Learning a binder for shikimate kinase, one swap at a time

The target in this talk was shikimate kinase from an unclassified member of the Eubacteriales, an enzyme that phosphorylates shikimate on the route to the aromatic amino acids. The binder was a 68-residue helical miniprotein.

Target sequence: MKIALIGFMGSGKTTISKGLSNKMGYTFLDMDSIIETEMKLSVTQIFESYGEIGFRDIETKTLKNSINQDNIVIATGGGIVKKEENRKLLKDACISIYLKATEEQIYKNTENDTTRPLLNVPNKMEVIEKMMSERRPLYEKTADIVIDVTNRCVDDIVNEILEILNKRRI

Starting design: MTFKEALELFESLNEEEQDKFIKAAKVNVEMIRREGMEGLPEDYKILYQAVLDGDKEKYKKKLKEIAS

Computed backbone of the complex, before any changes:
């Protein structure tokens, strides 16, 4: 199987992907880490040099190369679903799992310092809500499986995914 | 926090505190940028770019413009 985890920042894609791959004996692929290694630039530097459109094009190339492997778990960037070609590749080549979290949970998981919430950027919650209103339909129509991760530990989420995947084999 | 509240907070900080604030805010803005900022209002993009650049004067100027 080829498994891809999709979801907004702060949904736990990397941590849950690692846990799932370990339990399945599958290869773990972190797309952002692969991109940084191949480009010899940080994601920040790629955005500065190539812009968002350029980064989505690099994501497409990396996704195409990654799906040539089998028995993989791919942690994707939260914006991968913004490009239609990426949605099609995920839908056609992978079992895509949407890690769904509330905007409040995403806000909390992306705070710099939970004891000093005033150190967040202004209107961060409004930005999250706006981005999620546009993004959530893209995750939903791309996903084969939707998992609510709000207030849940990684082990419970991984075990639920494993149960669903075992049922789908039949 | 609103833009007006953010301006009042930032203006209450000394230079060292302002530098620490911008460094901490940069971590959040980098996460937001990775999701894709093209759909955000232009004022938000300009403000957040000032944070990414570490330019506290541009940040403050843009906050004043938005809050007015």
């Amino acid at each position: 199987m080829k498994i891809a985890l999709i979801g907004f920042m702060g949904s736990g894609k990397t941590t849950i992907s690692k846990g799932l791959s370990n339990k399945m004996g599958y290869t773990f692929l972190d797309m952002d880490s692969i991109i940084e290694t191949e480009m010899k630039l940080s994601v920040t530097q790629i955005f500065e040099s190539y812009g968002e459109i350029g980064f989505r094009d690099i994501e497409t190339k990396t996704l195409k190369n990654s799906i040539n492997q089998d028995n993989i778990v791919i942690a994707t960037g939260g914006g991968i679903v913004k490009k239609e070609e990426n949605r099609k590749l995920l839908k056609d080549a992978c079992i895509s799992i949407y890690l769904k979290a509330t905007e409040e949970q995403i806000y909390k998981n992306t705070e710099n310092d939970t004891t000093r919430p005033l150190l967040n950027v202004p209107n961060k919650m409004e930005v999250i809500e706006k981005m999620m209103s546009e993004r959530r339909p893209l995750y939903e129509k791309t996903a084969d499986i939707v998992i609510d991760v709000t207030n849940r530990c990684v082990d419970d989420i991984v075990n639920e995914i494993l149960e669903i995947l075992n049922k789908r084999r039949i | 926090m609103t833009f007006k509240e953010a301006l009042e907070l930032f203006e209450s900080l000394n230079e060292e505190e302002q530098d620490k604030f911008i460094k901490a805010a940069k971590v959040n803005v980098e996460m937001i940028r990775r999701e894709g900022m093209e759909g955000l209002p232009e004022d938000y993009k300009i403000l957040y770019q000032a944070v990414l650049d570490g330019d506290k004067e541009k940040y403050k100027k843009k906050l004043k413009e938005i809050a007015s």

All the structures and all the outcomes described here were computed by a structure prediction model; nothing was measured at the bench.

In the starting model, the binder lay mainly against the target's helices and the loop around Val121 to Asn123. Binder Met1, Phe3 and Ala6 sat near target Leu118, Pro122 and Asn123. Helix 2 of the binder supplied most of the middle: Asn28 hydrogen-bonded to target Lys124, Arg34 packed on Val43, and Glu35 formed a salt bridge with Arg135. Further along, binder Leu40, Pro41 and Tyr44 covered target Glu126, Val127, Lys130 and Met131. Each candidate below carried its swaps on the best design so far, which I call the template.

1. The first candidate carried Arg34Lys and Leu63Glu. On helix 2 of the binder, Arg34 packed on target Val43 and made a backbone hydrogen bond to Arg56; Leu63, on helix 4, only grazed Pro122. Once both swaps were considered, binding was expected to decrease relative to the template, so the starting design stayed in place. Neither new side chain could be placed reliably by the model. Lysine keeps the positive charge of arginine, so charge alone doesn't explain the drop, and the two swaps can't be separated.

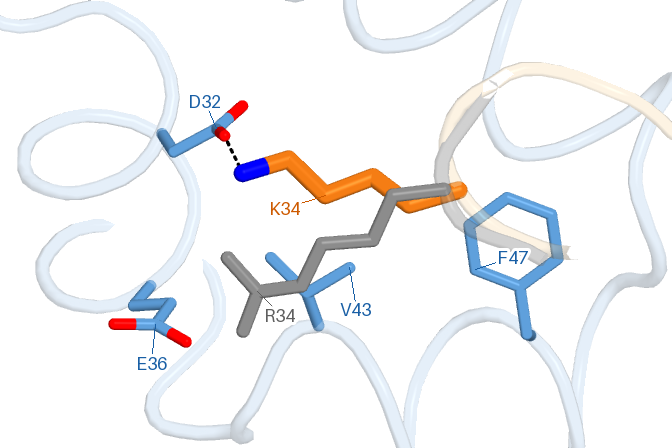
Close-up of Arg34Lys, with the old side chain in gray, the new one in orange, and target residues Asp32, Glu36, Val43 and Phe47 in blue. In every panel, a dashed line is a polar contact in that particular model; the text counts only contacts that most of the models share.

2. The next candidate combined Asn28Trp and Met31Gln, both on helix 2. Asn28 hydrogen-bonded to target Lys124 and lay against it, while Met31 packed on Thr110. In terms of binding the target, the pair presumably made the binder superior to the template, and both swaps were carried forward. Trp28 now reached target Met9, Thr110, Val121, Lys124 and Ile128, and Gln31 rested on Met9. A likely reason is the large aromatic surface of tryptophan, which covered far more of the target than asparagine had, though glutamine's share is unknown.

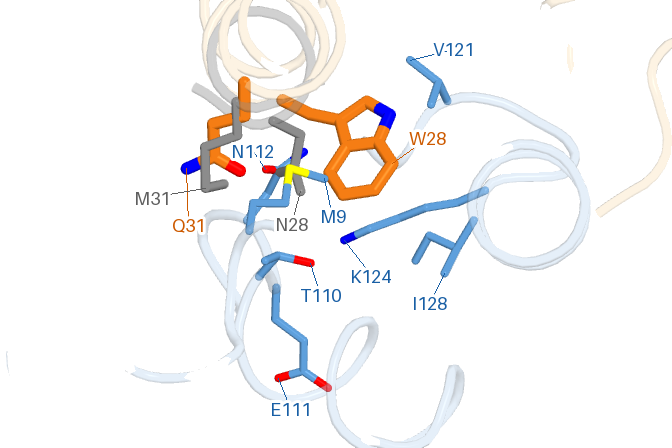
Close-up of Asn28Trp and Met31Gln, with target residues Met9, Thr110, Glu111, Asn112, Val121, Lys124 and Ile128.

3. Phe21Tyr and Gly39Ala came next. Phe21, on helix 2, packed on target Leu119; Gly39, in the loop after that helix, made only slight contact with Glu134. When the two were modeled together, the predicted complex was stabilized, and both joined the template. Tyr21 kept its packing on Leu119 and added a hydrogen bond to the backbone of Asn120, while Ala39 packed on Glu134. Nearby, binder Glu38 gained a salt bridge with Lys82. The added polar group and the small added methyl may each have helped; the pair doesn't say which mattered.

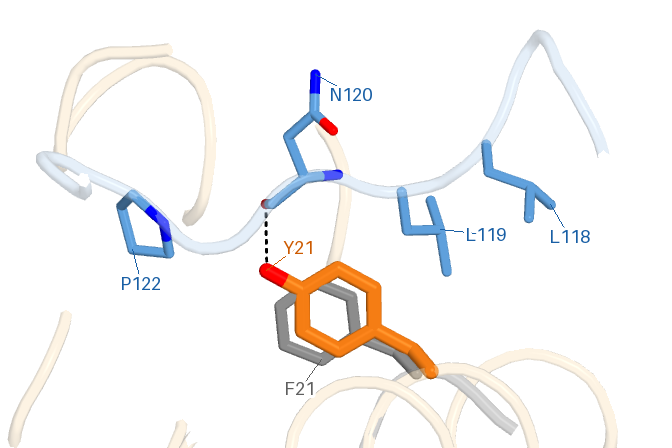
Close-up of Phe21Tyr, with target residues Leu118, Leu119, Asn120 and Pro122.

4. This candidate paired Arg33Ile on helix 2 with Tyr44Leu on helix 3. Arg33 packed on target Phe47. Tyr44 hydrogen-bonded to Glu126 and packed on Val127. The pair was evaluated for its effect on binding to the target, and the predicted call was unfavorable, so the template was unchanged. Ile33 did well by its contacts, touching both Thr44 and Phe47, but Leu44 had little left beyond a light touch on Val127. The loss of the aromatic ring at 44 probably contributed, though Ile33 can't be cleared.

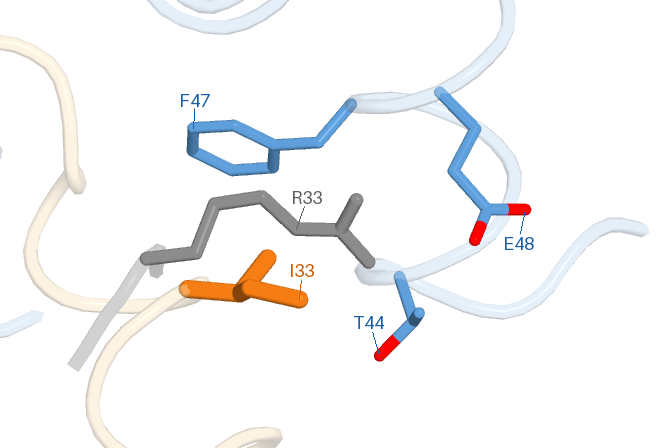
Close-up of Arg33Ile, with target residues Thr44, Phe47 and Glu48.

5. Tyr44 was changed again, this time to histidine, alongside Glu38Gln in the loop. Glu38 held its salt bridge with target Lys82, and Tyr44 still bonded to Glu126 and packed on Val127. Once the Glu38Gln and Tyr44His variant was considered, binding was expected to decrease relative to the template, which stayed as it was. Gln38 hydrogen-bonded to Glu52 and Lys82 but had no charge to offer the lysine. His44, a smaller ring, hardly met Val127. Either change could plausibly account for the drop.

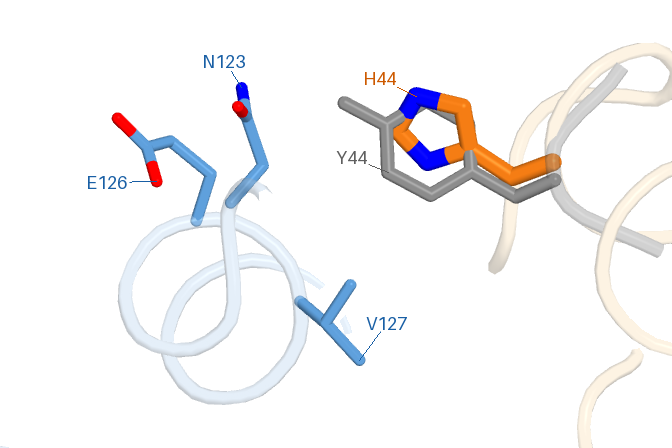
Close-up of Tyr44His, with target residues Asn123, Glu126 and Val127.

6. Here Phe3Pro on helix 1 was joined by a second look at Arg34Lys. Phe3 packed on target Pro122 and Asn123. Arg34 now had a salt bridge with Asp32 as well as its packing on Val43 and its backbone bond to Arg56. In terms of binding the target, this pair presumably made the binder inferior to the template, and neither swap was kept. Lys34 held on to all of those contacts and added Phe47, whereas Pro3 kept only Asn123. The contacts therefore point more toward position 3, where a broad aromatic side chain gave way to a small one, but that is an inference from a paired test.

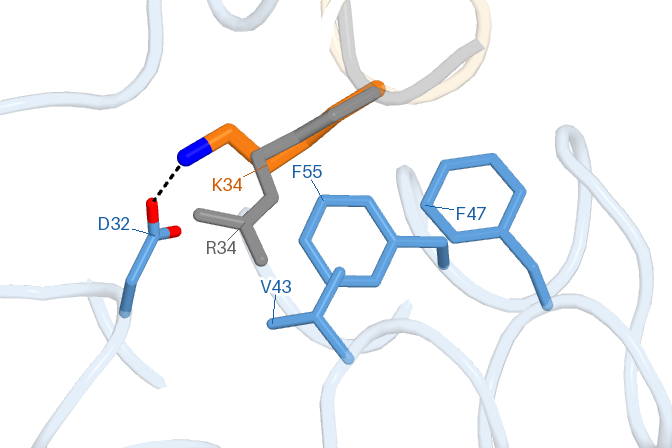
Close-up of Arg34Lys, with target residues Asp32, Val43, Phe47 and Phe55.

7. Two neighbors on helix 2 changed together: Lys20Glu and Tyr21Met. Lys20 had no steady partner on the target, and Tyr21 packed on Leu119 and bonded to the backbone of Asn120. When the pair was modeled, the predicted complex was stabilized, and both swaps entered the template. Glu20 formed a salt bridge with target Arg116 and packed on Leu118. Met21 gave up the tyrosine's contacts and merely brushed Leu118. The opposite charges at Glu20 and Arg116 offer the simplest explanation, without proving that methionine was harmless.

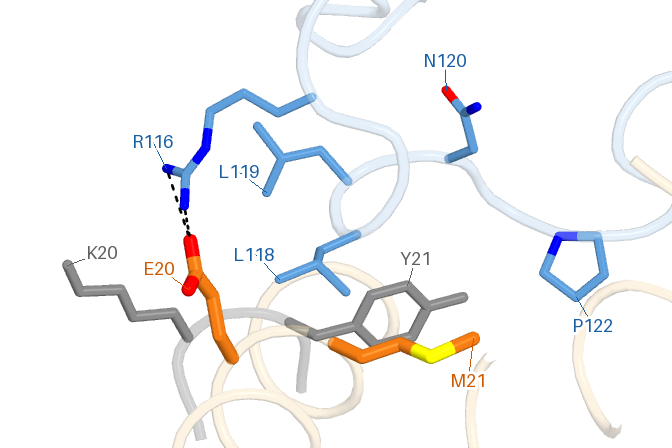
Close-up of Tyr21Met and Lys20Glu, with target residues Arg116, Leu118, Leu119, Asn120 and Pro122.

8. Glu30Leu and Arg34Lys followed, both on helix 2. Glu30 packed on target Thr44; Arg34 made a salt bridge with Glu36, packed on Val43 and bonded through its backbone to Arg56. The pair was evaluated for its effect on binding to the target, and the predicted call was strongly unfavorable, leaving the template alone. The whole binder moved to a different placement, with Leu30 against target Met1, Ala93 and Ile95, and Lys34 paired with Asp70. The exposed greasy leucine may have favored that other surface, but the shift can't be assigned to one swap.

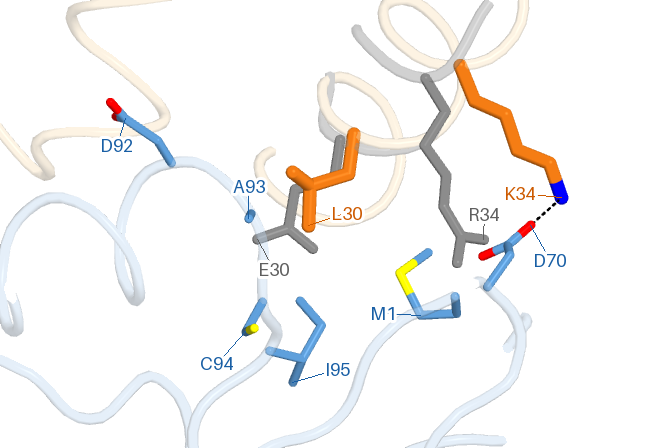
Close-up of Arg34Lys and Glu30Leu, with the old binder laid onto the new pose and target residues Met1, Asp70, Asp92, Ala93, Cys94 and Ile95.

9. Phe3Tyr was then combined with Pro41Trp. Phe3 packed on target Pro122 and Asn123 and made a backbone hydrogen bond to Asn123; Pro41, in the loop before helix 3, packed on Lys130. Once both swaps were considered, binding was expected to decrease greatly relative to the template, which was retained. Tyr3 still packed on both residues but lost the backbone bond, and Trp41 touched Glu126 as well as Lys130. Around them, Met1 left Pro122 and Gly36 lost its backbone bond to Arg135. Those losses seem modest for so large a drop, and the contacts don't fully explain it.

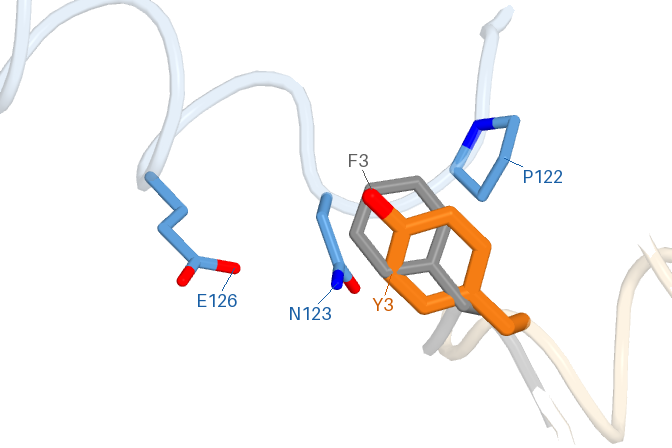
Close-up of Phe3Tyr, with target residues Pro122, Asn123 and Glu126.

10. Proline returned at position 3 in the pair Phe3Pro and Ala39Ser. Phe3 had the same packing and backbone bond as before, and Ala39 packed on target Glu134. In terms of binding the target, the pair presumably made the binder far inferior to the template, so nothing was carried forward. Pro3 still lay on Pro122 and Asn123, without the backbone bond, and Ser39 hydrogen-bonded to Glu134. Proline has no backbone N-H to give, which may be part of the story, but serine's contribution remains open.

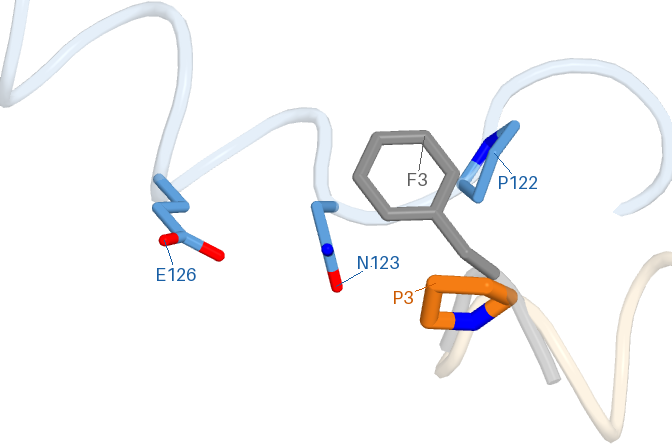
Close-up of Phe3Pro, with target residues Pro122, Asn123 and Glu126.

11. Trp28Gln and Tyr44Gln removed two aromatic residues at once. Trp28 covered target Met9, Val121, Lys124 and Ile128. Tyr44 bonded to Glu126 and packed on Glu126, Val127 and Lys130. When the two were modeled, the predicted complex was severely destabilized, and the template stood. Gln28 packed on Asn112, Asn120 and Val121 and bonded to the backbone of Val121, while Gln44 kept only Val127. Glutamine's polar contacts apparently didn't make up for the lost aromatic surface, though the two positions share the blame.

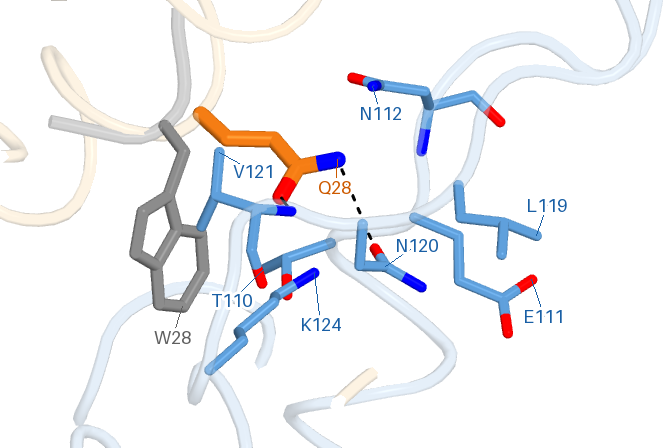
Close-up of Trp28Gln, with target residues Thr110, Glu111, Asn112, Leu119, Asn120, Val121 and Lys124.

12. Next came Ala24His on helix 2 with Tyr44Phe on helix 3. Ala24 packed on target Leu119, and Tyr44 had its bond to Glu126 plus packing on Glu126, Val127 and Lys130. The pair was evaluated for its effect on binding to the target, and the predicted call was neutral; the template was kept. His24 still packed on Leu119. Phe44 lost the hydrogen bond but stayed on Glu126 and Val127. This suggests that the ring at 44 may matter more than its hydroxyl, unless histidine quietly offset a loss.

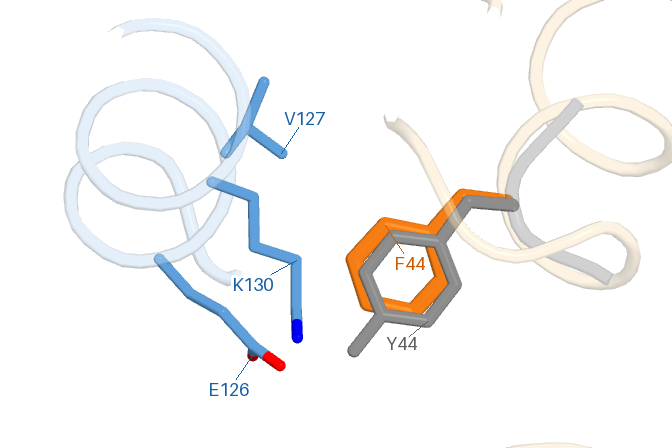
Close-up of Tyr44Phe, with target residues Glu126, Val127 and Lys130.

13. Two glutamates were cut back in Glu17Ala and Glu38Gly. Glu17, on helix 2, packed on target Leu118, and Glu38, in the loop, had its salt bridge with Lys82. Once this variant was considered, binding was expected to decrease relative to the template, which was left unchanged. Ala17 found no lasting contact, and Gly38 scarcely met Lys82. Losing the negative charge opposite Lys82 is a likely cause, with the shortened side chain at 17 a possible second.

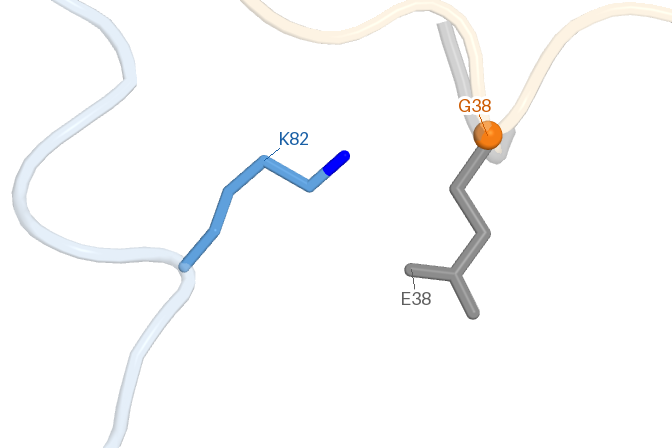
Close-up of Glu38Gly, with target residue Lys82.

14. Phe3Gln and Arg34Ala were tried together. Phe3 packed on target Pro122 and Asn123 with a backbone bond to the latter; Arg34 had its salt bridge with Glu36, its packing on Val43 and its backbone bond to Arg56. In terms of binding the target, the pair presumably made the binder much inferior to the template, and both were dropped. Gln3 kept a single hydrogen bond to Asn123, and Ala34 kept only the backbone bond. An aromatic surface and a positive charge both went missing, and either loss could have weakened the predicted complex.

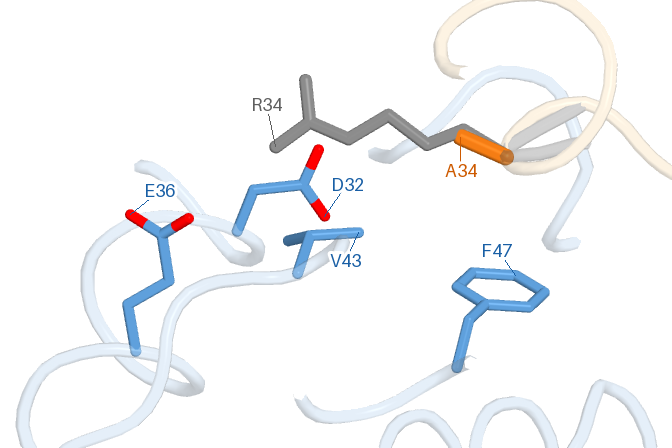
Close-up of Arg34Ala, with target residues Asp32, Glu36, Val43 and Phe47.

15. Trp28Asn and Ala39Gly put the starting residues back at two positions. Trp28 packed on target Met9, Val121, Lys124 and Ile128, and Ala39 on Glu134. When the pair was modeled, the predicted complex was heavily destabilized, so tryptophan and alanine stayed in the template. Asn28 hydrogen-bonded to Asn112 and Lys124 and packed on Val121, but Gly39 had little hold on Glu134. Once more, polar contacts at 28 seemed a poor trade for a large aromatic surface, with glycine's part unresolved.

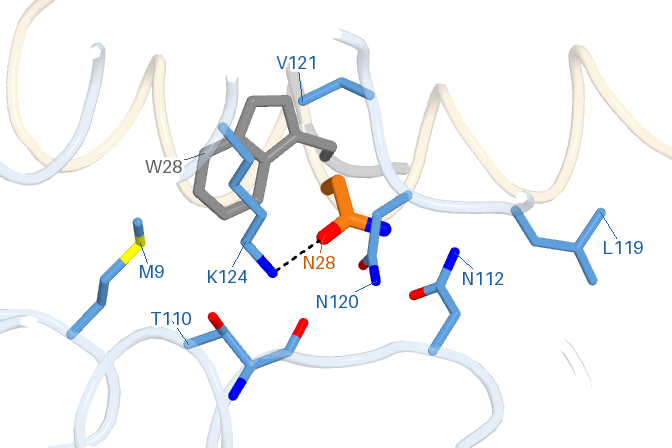
Close-up of Trp28Asn, with target residues Met9, Thr110, Asn112, Leu119, Asn120, Val121 and Lys124.

16. Phe3Met was paired with Trp28Gln. Phe3 and Trp28 had the same target contacts as in the previous templates' account: Pro122 and Asn123 for the first, Met9, Val121, Lys124 and Ile128 for the second. The pair was evaluated for its effect on binding to the target, and the predicted call was strongly unfavorable; the template held. Met3 kept the packing and the backbone bond. Gln28 gathered several polar contacts around Asn120 and Val121 but lost Met9 and Ile128. The contacts thus lean toward position 28 as the weak point, again by inference.

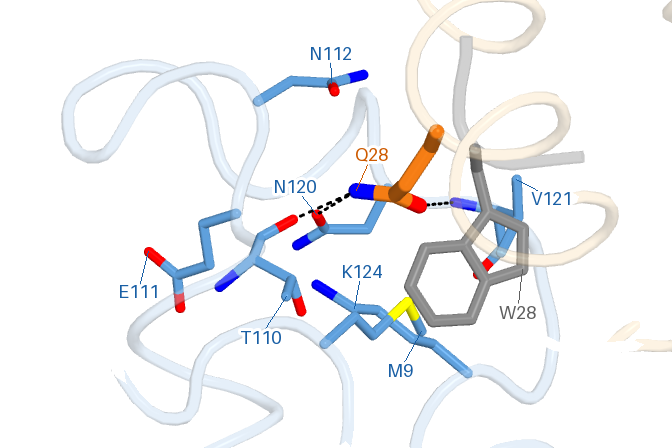
Close-up of Trp28Gln, with target residues Met9, Thr110, Glu111, Asn112, Asn120, Val121 and Lys124.

17. This candidate carried Arg33Lys and Glu35Lys on helix 2. Arg33 packed on target Phe47. Glu35 packed on Phe8, Met9 and Gly78, bonded to the backbone of Met9, and formed a salt bridge with Arg135. Once both swaps were considered, binding was expected to decrease sharply relative to the template, which remained the best. The model could not settle either lysine with any confidence. At 35, the swap set a positive charge where a negative one had paired with Arg135, a probable source of trouble.

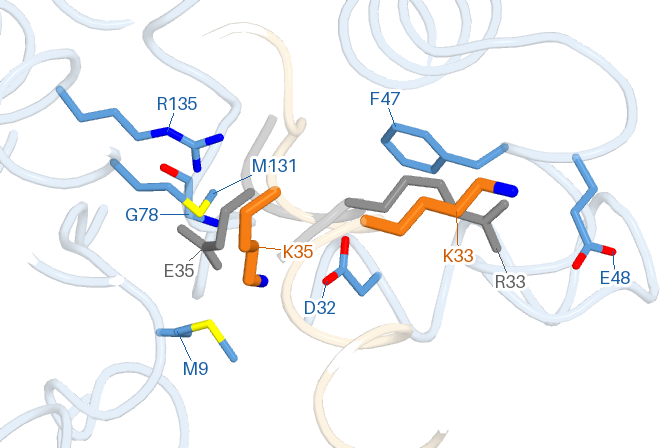
Close-up of Glu35Lys and Arg33Lys, with target residues Met9, Asp32, Phe47, Glu48, Gly78, Met131 and Arg135.

The best design overall was therefore the template set by candidate 7, with Glu20, Met21, Trp28, Gln31 and Ala39 in place of the starting residues. Its binding was predicted to be far stronger than that of the starting design.

Final design: MTFKEALELFESLNEEEQDEMIKAAKVWVEQIRREGMEALPEDYKILYQAVLDGDKEKYKKKLKEIAS

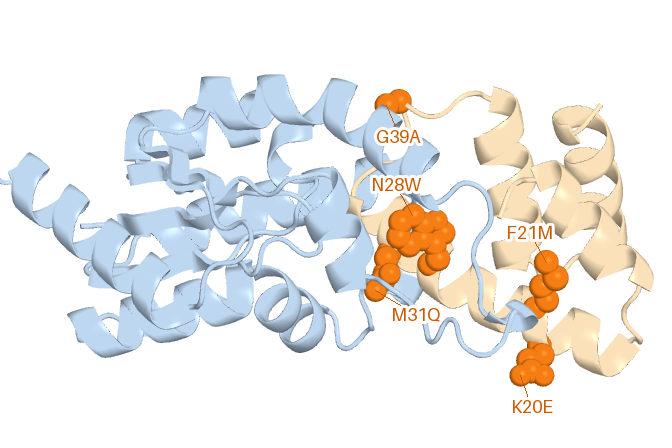
The whole final complex, with the target in pale blue, the binder in pale orange, and the side chains that differ from the start as orange spheres.

What, then, does this target seem to want? The predictions favor a broad aromatic residue at binder position 28, where tryptophan covers Met9, Val121, Lys124 and Ile128; asparagine and glutamine there always came with large predicted losses, though always beside another swap. They favor phenylalanine at position 3, against Pro122 and Asn123. Proline, tyrosine, glutamine and methionine all appeared in weaker candidates, but never alone, and the contacts of tyrosine and methionine don't show why. At position 44 an aromatic ring looks useful beside Val127: phenylalanine held level, while leucine, histidine and glutamine came with losses.

Charge should be matched to the patch it faces. The predictions favor glutamate at 20 facing Arg116, at 35 facing Arg135 and at 38 facing Lys82, and arginine at 34 near Asp32 and Glu36. Lysine at 34 never appeared in an improved candidate, even when it kept the salt bridge, so its charge may not be enough. Alanine suits the tight spot at 39 by Glu134, with glycine and serine both found in much weaker pairs.

The things to avoid are trading large aromatic surface for small polar groups, reversing the charge at 35, and placing a greasy leucine at 30, which accompanied a move to another site. Because nearly every lesson comes from paired swaps, single swaps at 3, 28, 34 and 39 would be the most informative next tests.